Substitutions in a minibinder against a Corynebacterium YPDG domain-containing protein

The site on this YPDG domain-containing protein from Corynebacterium mixes acidic side chains with prolines, glycines and exposed backbone. A binder has to cover these strands and loops while compensating their polar groups for the water it displaces. The candidate is a helical minibinder of 83 residues.

Target sequence: AAQNDEFEPEYGDGNGKPGEDVTVPAPTFKDKDGKETKAPEGTKFTPGEGAPEGVKVDKTTGEITVPVPEGAKPGDKITVPVDVTYPDGTKDTVDVTVTV

Starting binder sequence: SMSREELFRRVMATVREVSGPEDLARAQRLFPDMARVQLEQMQRTMSLEKIAAFFAAFQRRQREKHERRLRRALRRLGLIPPR

The predicted pose of the binder on its target:
Amino acid sequence: AAQNDEFEPEYGDGNGKPGEDVTVPAPTFKDKDGKETKAPEGTKFTPGEGAPEGVKVDKTTGEITVPVPEGAKPGDKITVPVDVTYPDGTKDTVDVTVTV
Amino acid sequence: SMSREELFRRVMATVREVSGPEDLARAQRLFPDMARVQLEQMQRTMSLEKIAAFFAAFQRRQREKHERRLRRALRRLGLIPPR
């Protein structure tokens, strides 16, 4: 079966103030039954299309750094799509929210 | 540059044309909360069609995630068969 069907990556959300860098920890993975598992070795993480300027995603761990722009207002939501590419070439995209 | 209200109307019209009503309703919820600075960046770097696709894709992914989590919860409670 395709690895993007076997694994479900999950990120927590982030919070931050204007001008801060917010770190969102590496994702956890669930199997089809919802049990925690580990990503296949060789899984890669990259920012998805539409990710804000300055977002960095650790290609190996999936940890995200999100700069909160100085102009952001309290209550704003910064949406970060992250592409998770598995060794078999299949992909998941996961959305992470940073609330200002 | 295009005002936020005008962008909203155009994005929602595009989502309506290429997606079903469920995707439209979800996109409408995302747009008001999205940070203005992120929207302005998208306007500088992406076509209207790509911005609309972004909103449609985001909503589709949220729906799929919700459905997967619901199915897992129902299985844990014994209300649908195991996988």

At the start, binder residues D33 and A35 form backbone hydrogen bonds with target K77, helix 3 lies against the target loop around P52, and helix 4 presents basic side chains to target carboxylates. All structures and effects here come from computation, so they are plausible predictions that no measurement has confirmed. Each design modifies the baseline, meaning the best sequence so far, and residues belong to the binder unless marked as the target's.

Design 1 makes R69E in helix 4, and the variant is predicted to bind about as strongly as the baseline. The salt bridge from R69 to target E10 disappears, and the glutamate finds no lasting partner, while Q38 gains contact with target T79. That bridge appears dispensable. The baseline is unchanged.

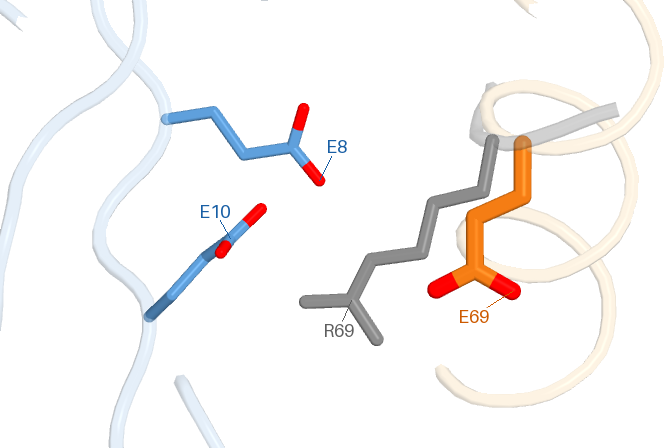
R69E beside target E8 and E10, with the old side chain gray, the new one orange and target residues blue. Each close-up shows one of several predicted models, with close polar atoms joined by dashes; the text counts only contacts that most of the models share.

Design 2 combines L30N in helix 2 with R36P in helix 3, and is predicted to bind more avidly than the baseline. Position 30 has no persistent target contact in either form, and position 36 only grazes target D76. Q38 gains contact with target T79. Proline may steady the beginning of helix 3, but the two effects cannot be separated. Both substitutions are carried forward.

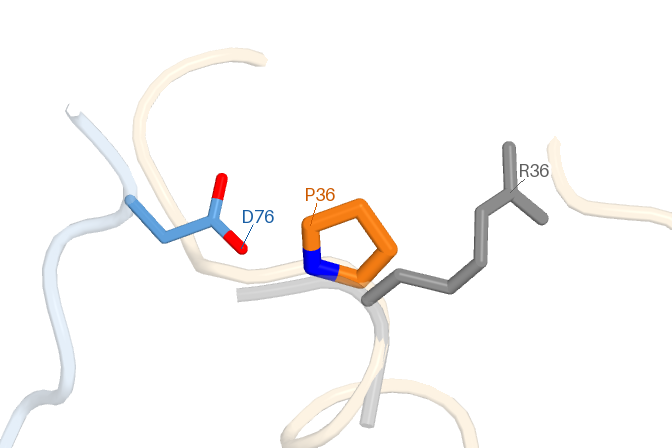
R36P beside target D76.

Design 3 places F58L in the baseline, where it is predicted to favor binding. Leucine rests against target T79 and D95, as phenylalanine does, and the bridge from R69 to target E10 seen at the start reappears. The smaller side chain may let helix 4 settle more comfortably on the strands. F58L is kept.

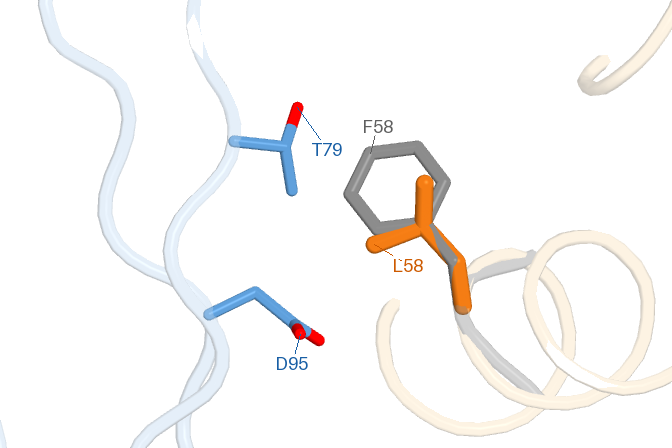
F58L with target T79 and D95.

Design 4 carries R44K and R83A, and its computed binding strength is about level with the baseline. In helix 3, lysine gives up a marginal contact with target E53. At the C terminus, R83 lies against target K32 and hydrogen-bonds to its backbone, whereas alanine only brushes target K32 and D33. Neither arginine seems essential, and neither substitution is adopted.

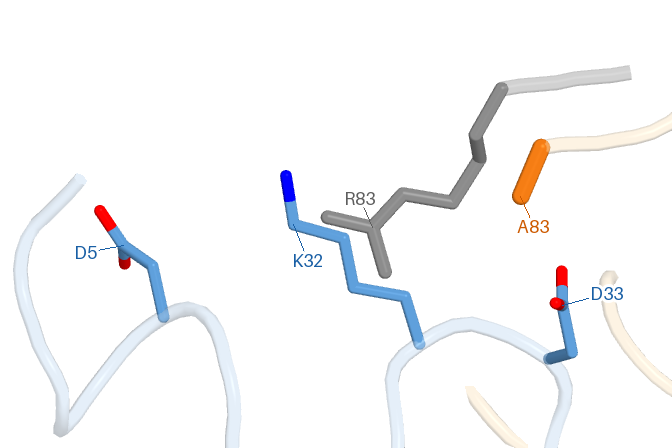
R83A near target D5, K32 and D33.

Design 5 pairs E40R with F54Y, and its affinity is estimated to be lower than the baseline's. Position 40 in helix 3 has no regular target partner before or after. F54 in helix 4 covers target E49, G50 and P81, but tyrosine retains only G50, while M46 picks up target E49. The added hydroxyl may fit this patch poorly, although E40R could contribute. The pair is dropped.

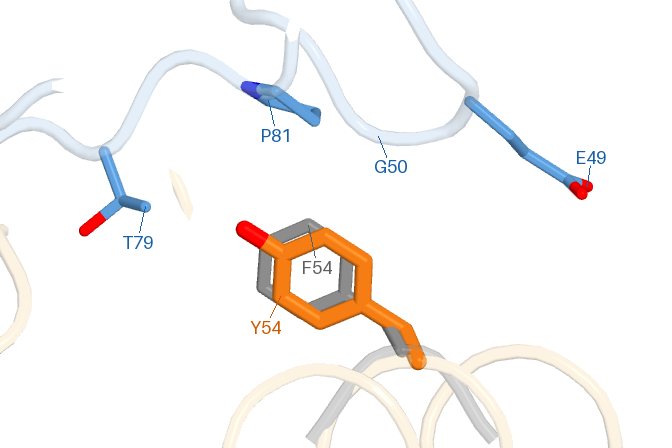
F54Y with target E49, G50, T79 and P81.

Design 6 makes V37Y in helix 3 and is modelled as binding about as strongly as the baseline. Valine touches target P69 and G71, while tyrosine reaches target P52, P69 and I78, and M46 meets target E49. There appears to be room for a ring but little reward for it. Valine stays.

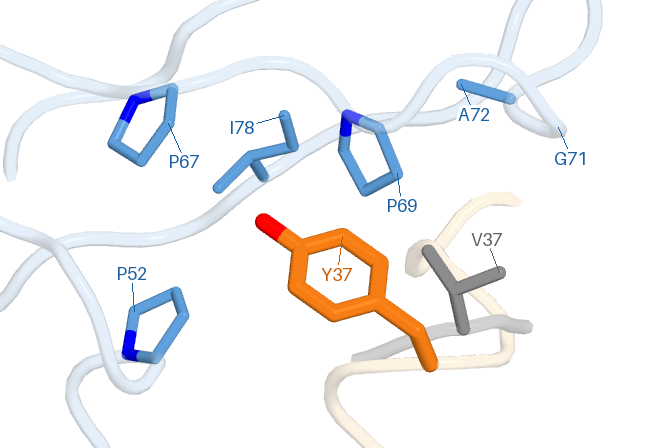
V37Y among target P52, P69, G71 and I78.

Design 7, with R61Y and R69A in helix 4, is expected to bind less avidly than the baseline. R61 lies along target T93 and forms a salt bridge with target D95. Tyrosine touches target V94 and D95 but offers no charge. Alanine loses the bridge to target E10, and R72 leaves target G34. Since R69E is tolerated in design 1, R61Y is the likelier cause. Neither is kept.

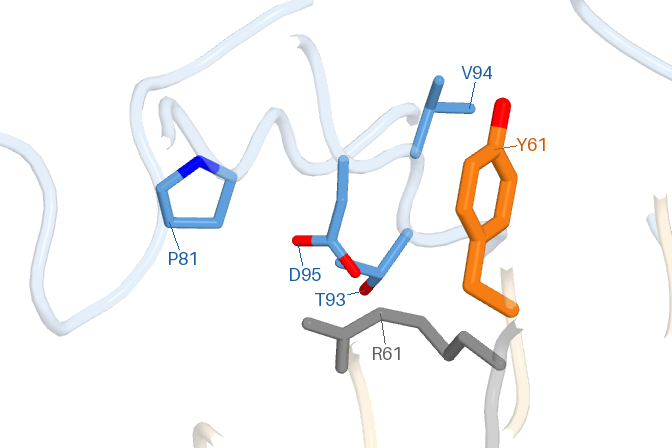
R61Y with target P81, T93, V94 and D95.

Design 8 introduces K50E and F54Y, which together are predicted to be very unfavorable to binding. The salt bridge from K50 in helix 4 to target E49 gives way to neighboring negative charges, and tyrosine again holds only target G50. The binder shifts, gaining hydrogen bonds through Q59 and K65 but parting L58 from target T79 and R61 from target T93 and D95. Repulsion plausibly compounds a poor ring fit. The baseline stands.

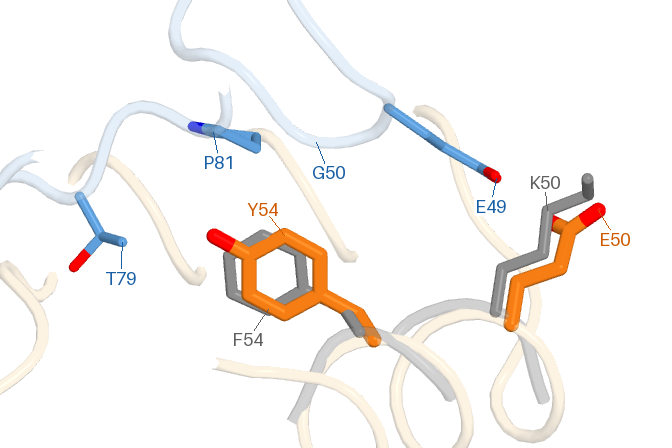
K50E and F54Y with target E49, G50, T79 and P81.

Design 9 carries R26I and K50Q, and its predicted binding strength is lower than the baseline's. Position 26 in helix 2 engages the target in neither form. Glutamine replaces the salt bridge to target E49 with a faint contact, and Q38 loses its hydrogen bond to target G50. This suggests that the charge at position 50 matters, though R26I is not tested alone. Both are set aside.

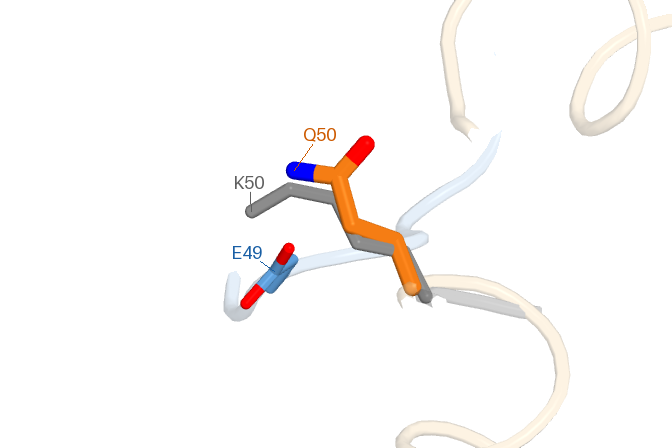
K50Q beside target E49.

Design 10 combines Q38S and K65R, and its estimated affinity is far below the baseline's. Q38 in helix 3 hydrogen-bonds to the backbone of target G50 and T79 and nestles against target P52 and T79, whereas K65 in helix 4 hardly reaches target E8. The variant cannot be placed reliably on the target, so its contacts are unknown. Serine is probably too short to do glutamine's job. The pair is dropped.

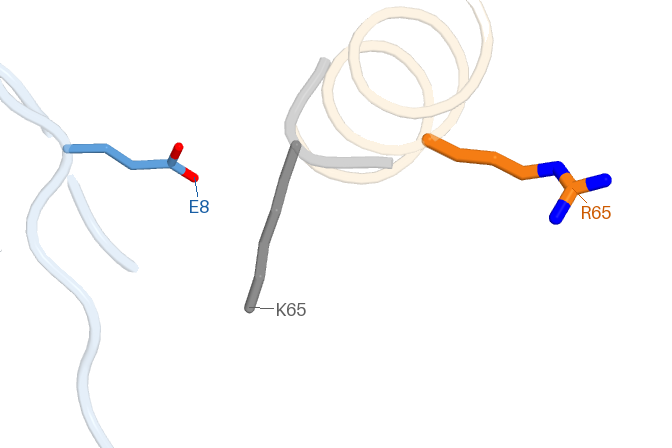
K65R near target E8, with the variant superimposed on the baseline's pose.

Design 11 makes D33E and R83L, and is predicted to bind less strongly than the baseline. In helix 2, glutamate keeps the backbone hydrogen bond with target K77 and adds a salt bridge to it, while leucine lets go of target K32. The binder shifts, separating L58, R68 and R69 from target T79, E8 and E10, respectively. These losses may outweigh the new charge pair. Neither substitution is retained.

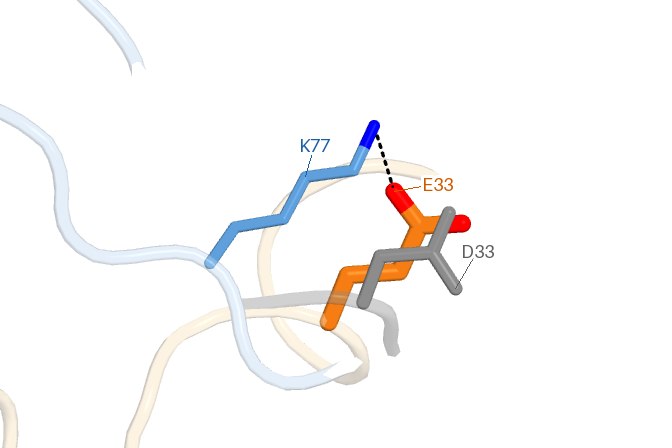
D33E beside target K77.

Design 12, with D33L and R83K, is predicted to bind less avidly than the baseline. Leucine preserves the backbone bond and packing with target K77, but lysine does not hold target K32. Despite new contacts through M46, Q59 and K65, L58 leaves target T79, and R68 and R72 lose their bridges to target E8. The cost may lie in how helix 4 sits. The baseline stands.

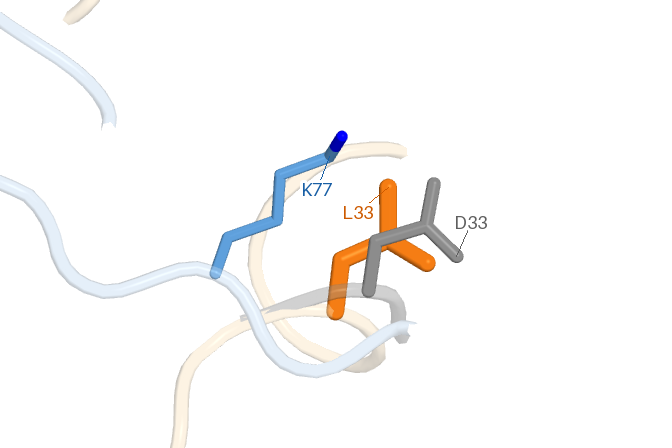
D33L beside target K77.

Design 13 introduces D33I and R83K, a combination computed to be unfavorable to binding. Isoleucine also maintains the contacts with target K77, and the hold on target K32 is again lost. The contacts explain little here. A beta-branched residue may suit the end of helix 2 less well than aspartate. The pair is not kept.

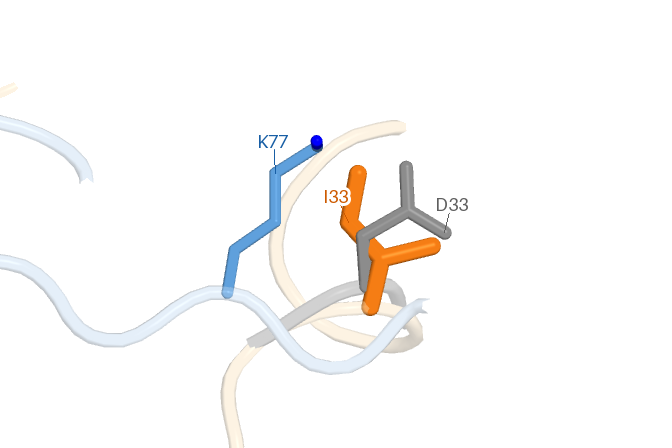
D33I beside target K77.

Design 14 makes R83W alone, and modelled binding strength is roughly level with the baseline. Tryptophan gives up arginine's contacts with target K32 at no apparent cost. Together with design 4, this points to position 33 as the likelier source of the losses in designs 11 to 13. R83 stays.

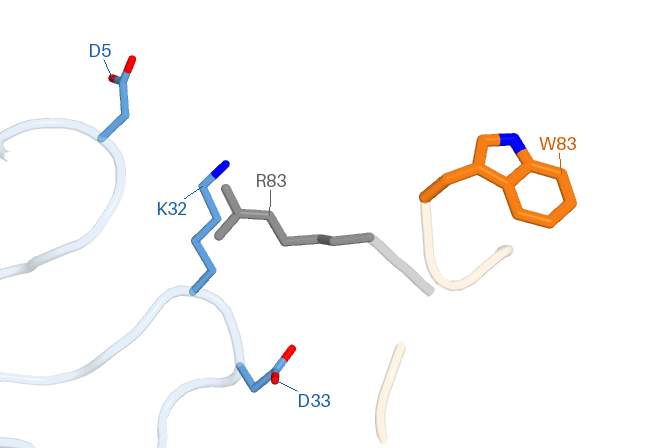
R83W near target D5, K32 and D33.

Design 15 pairs A35S with Q43M, and its affinity is estimated to be far lower than the baseline's. A35, in the loop before helix 3, sits against target D76 and pairs with the backbone of target K77, while Q43 in helix 3 has no consistent partner. No dependable bound arrangement emerges for the variant. A hydroxyl may disturb the close backbone pairing, but Q43M cannot be excluded. Both are dropped.

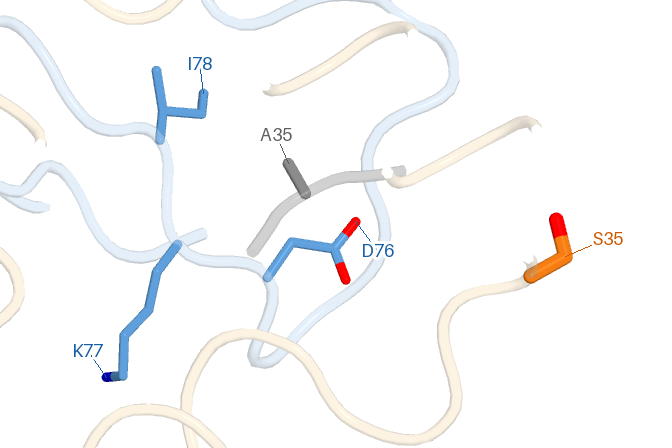
A35S near target D76, K77 and I78, with the variant superimposed on the baseline's pose.

Design 16 combines K50Q and F54Y, and is predicted to bind much less strongly than the baseline. Glutamine offers target E49 a hydrogen bond in place of the salt bridge, and tyrosine retains only target P81. New contacts through Q59, Q62 and K65 do not appear to compensate. Each substitution accompanies a smaller loss in design 5 or 9, so their costs may accumulate. The baseline is unchanged.

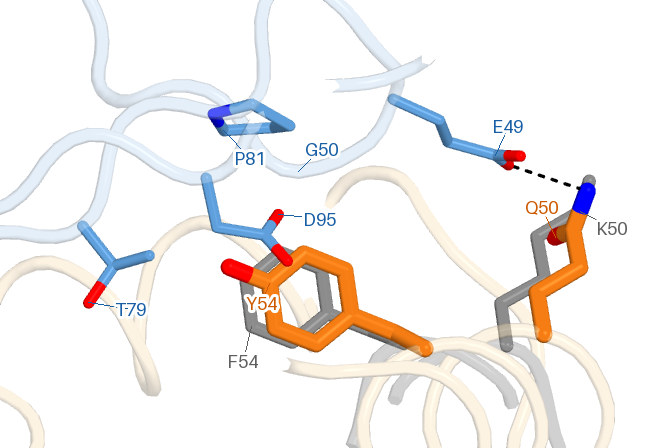
K50Q and F54Y with target E49, G50, T79, P81 and D95.

Design 17, with R4L and T14L in helix 1, is expected to bind more avidly than the baseline. Neither position has a sustained target contact before or after, so the interface does not explain the result. Leucine favors helices and may stabilize the binder's own fold, through either position or both. The two are carried forward.

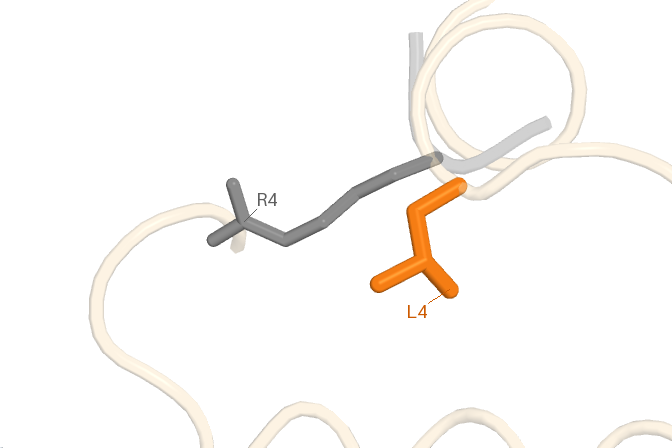
R4L, with no target residue near enough to show.

Design 18 introduces D33G and M34A, which are predicted to be strongly unfavorable to binding. Glycine keeps the backbone bond to target K77. In the adjoining loop, M34 skims target K77 and T79, and alanine skims only K77. A35 gains contact with target I78, while R68 no longer lies against target E8. These modest changes hardly explain so large a loss, but glycine's flexibility and the missing methionine bulk may loosen the segment. Neither is kept.

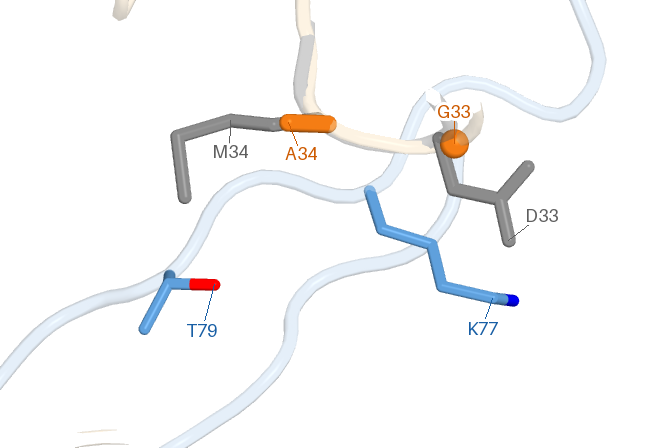
D33G and M34A with target K77 and T79.

The best overall is design 17, which carries R4L, T14L, L30N, R36P and F58L. It is predicted to bind far better than the start, and its interface is modelled with confidence.

Final binder sequence: SMSLEELFRRVMALVREVSGPEDLARAQRNFPDMAPVQLEQMQRTMSLEKIAAFFAALQRRQREKHERRLRRALRRLGLIPPR

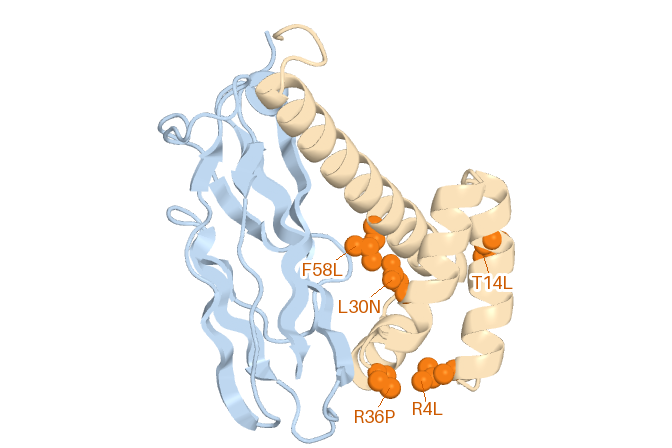
The final complex, with the target pale blue, the binder pale orange and side chains that differ from the start as orange spheres.

The predictions favor a binder that satisfies this target's exposed backbone. D33 and A35 pair with target K77, Q38 reaches target G50 and T79, and Q41 bonds to target E53. Aspartate at 33, alanine at 35 and glutamine at 38 look worth preserving, although their replacements all come with a second substitution, and Q41 is never varied.

Along helix 4, the predictions favor positive charge at 50 and 61, facing target E49 and D95, with nonpolar side chains between them: phenylalanine at 54 over target G50 and P81, and leucine at 58 against target T79 and D95. R68 and R72 bridge to the acidic patch of target E8 and E10 but are untested. Positions 37, 44, 69 and 83 appear more tolerant. The paired changes at 4 and 14 and at 30 and 36 suggest that residues with little or no target contact also matter. The predictions argue against neutralizing or reversing the charge at 50, placing tyrosine at 54 or 61, shortening 38, or disturbing the segment from 33 to 35.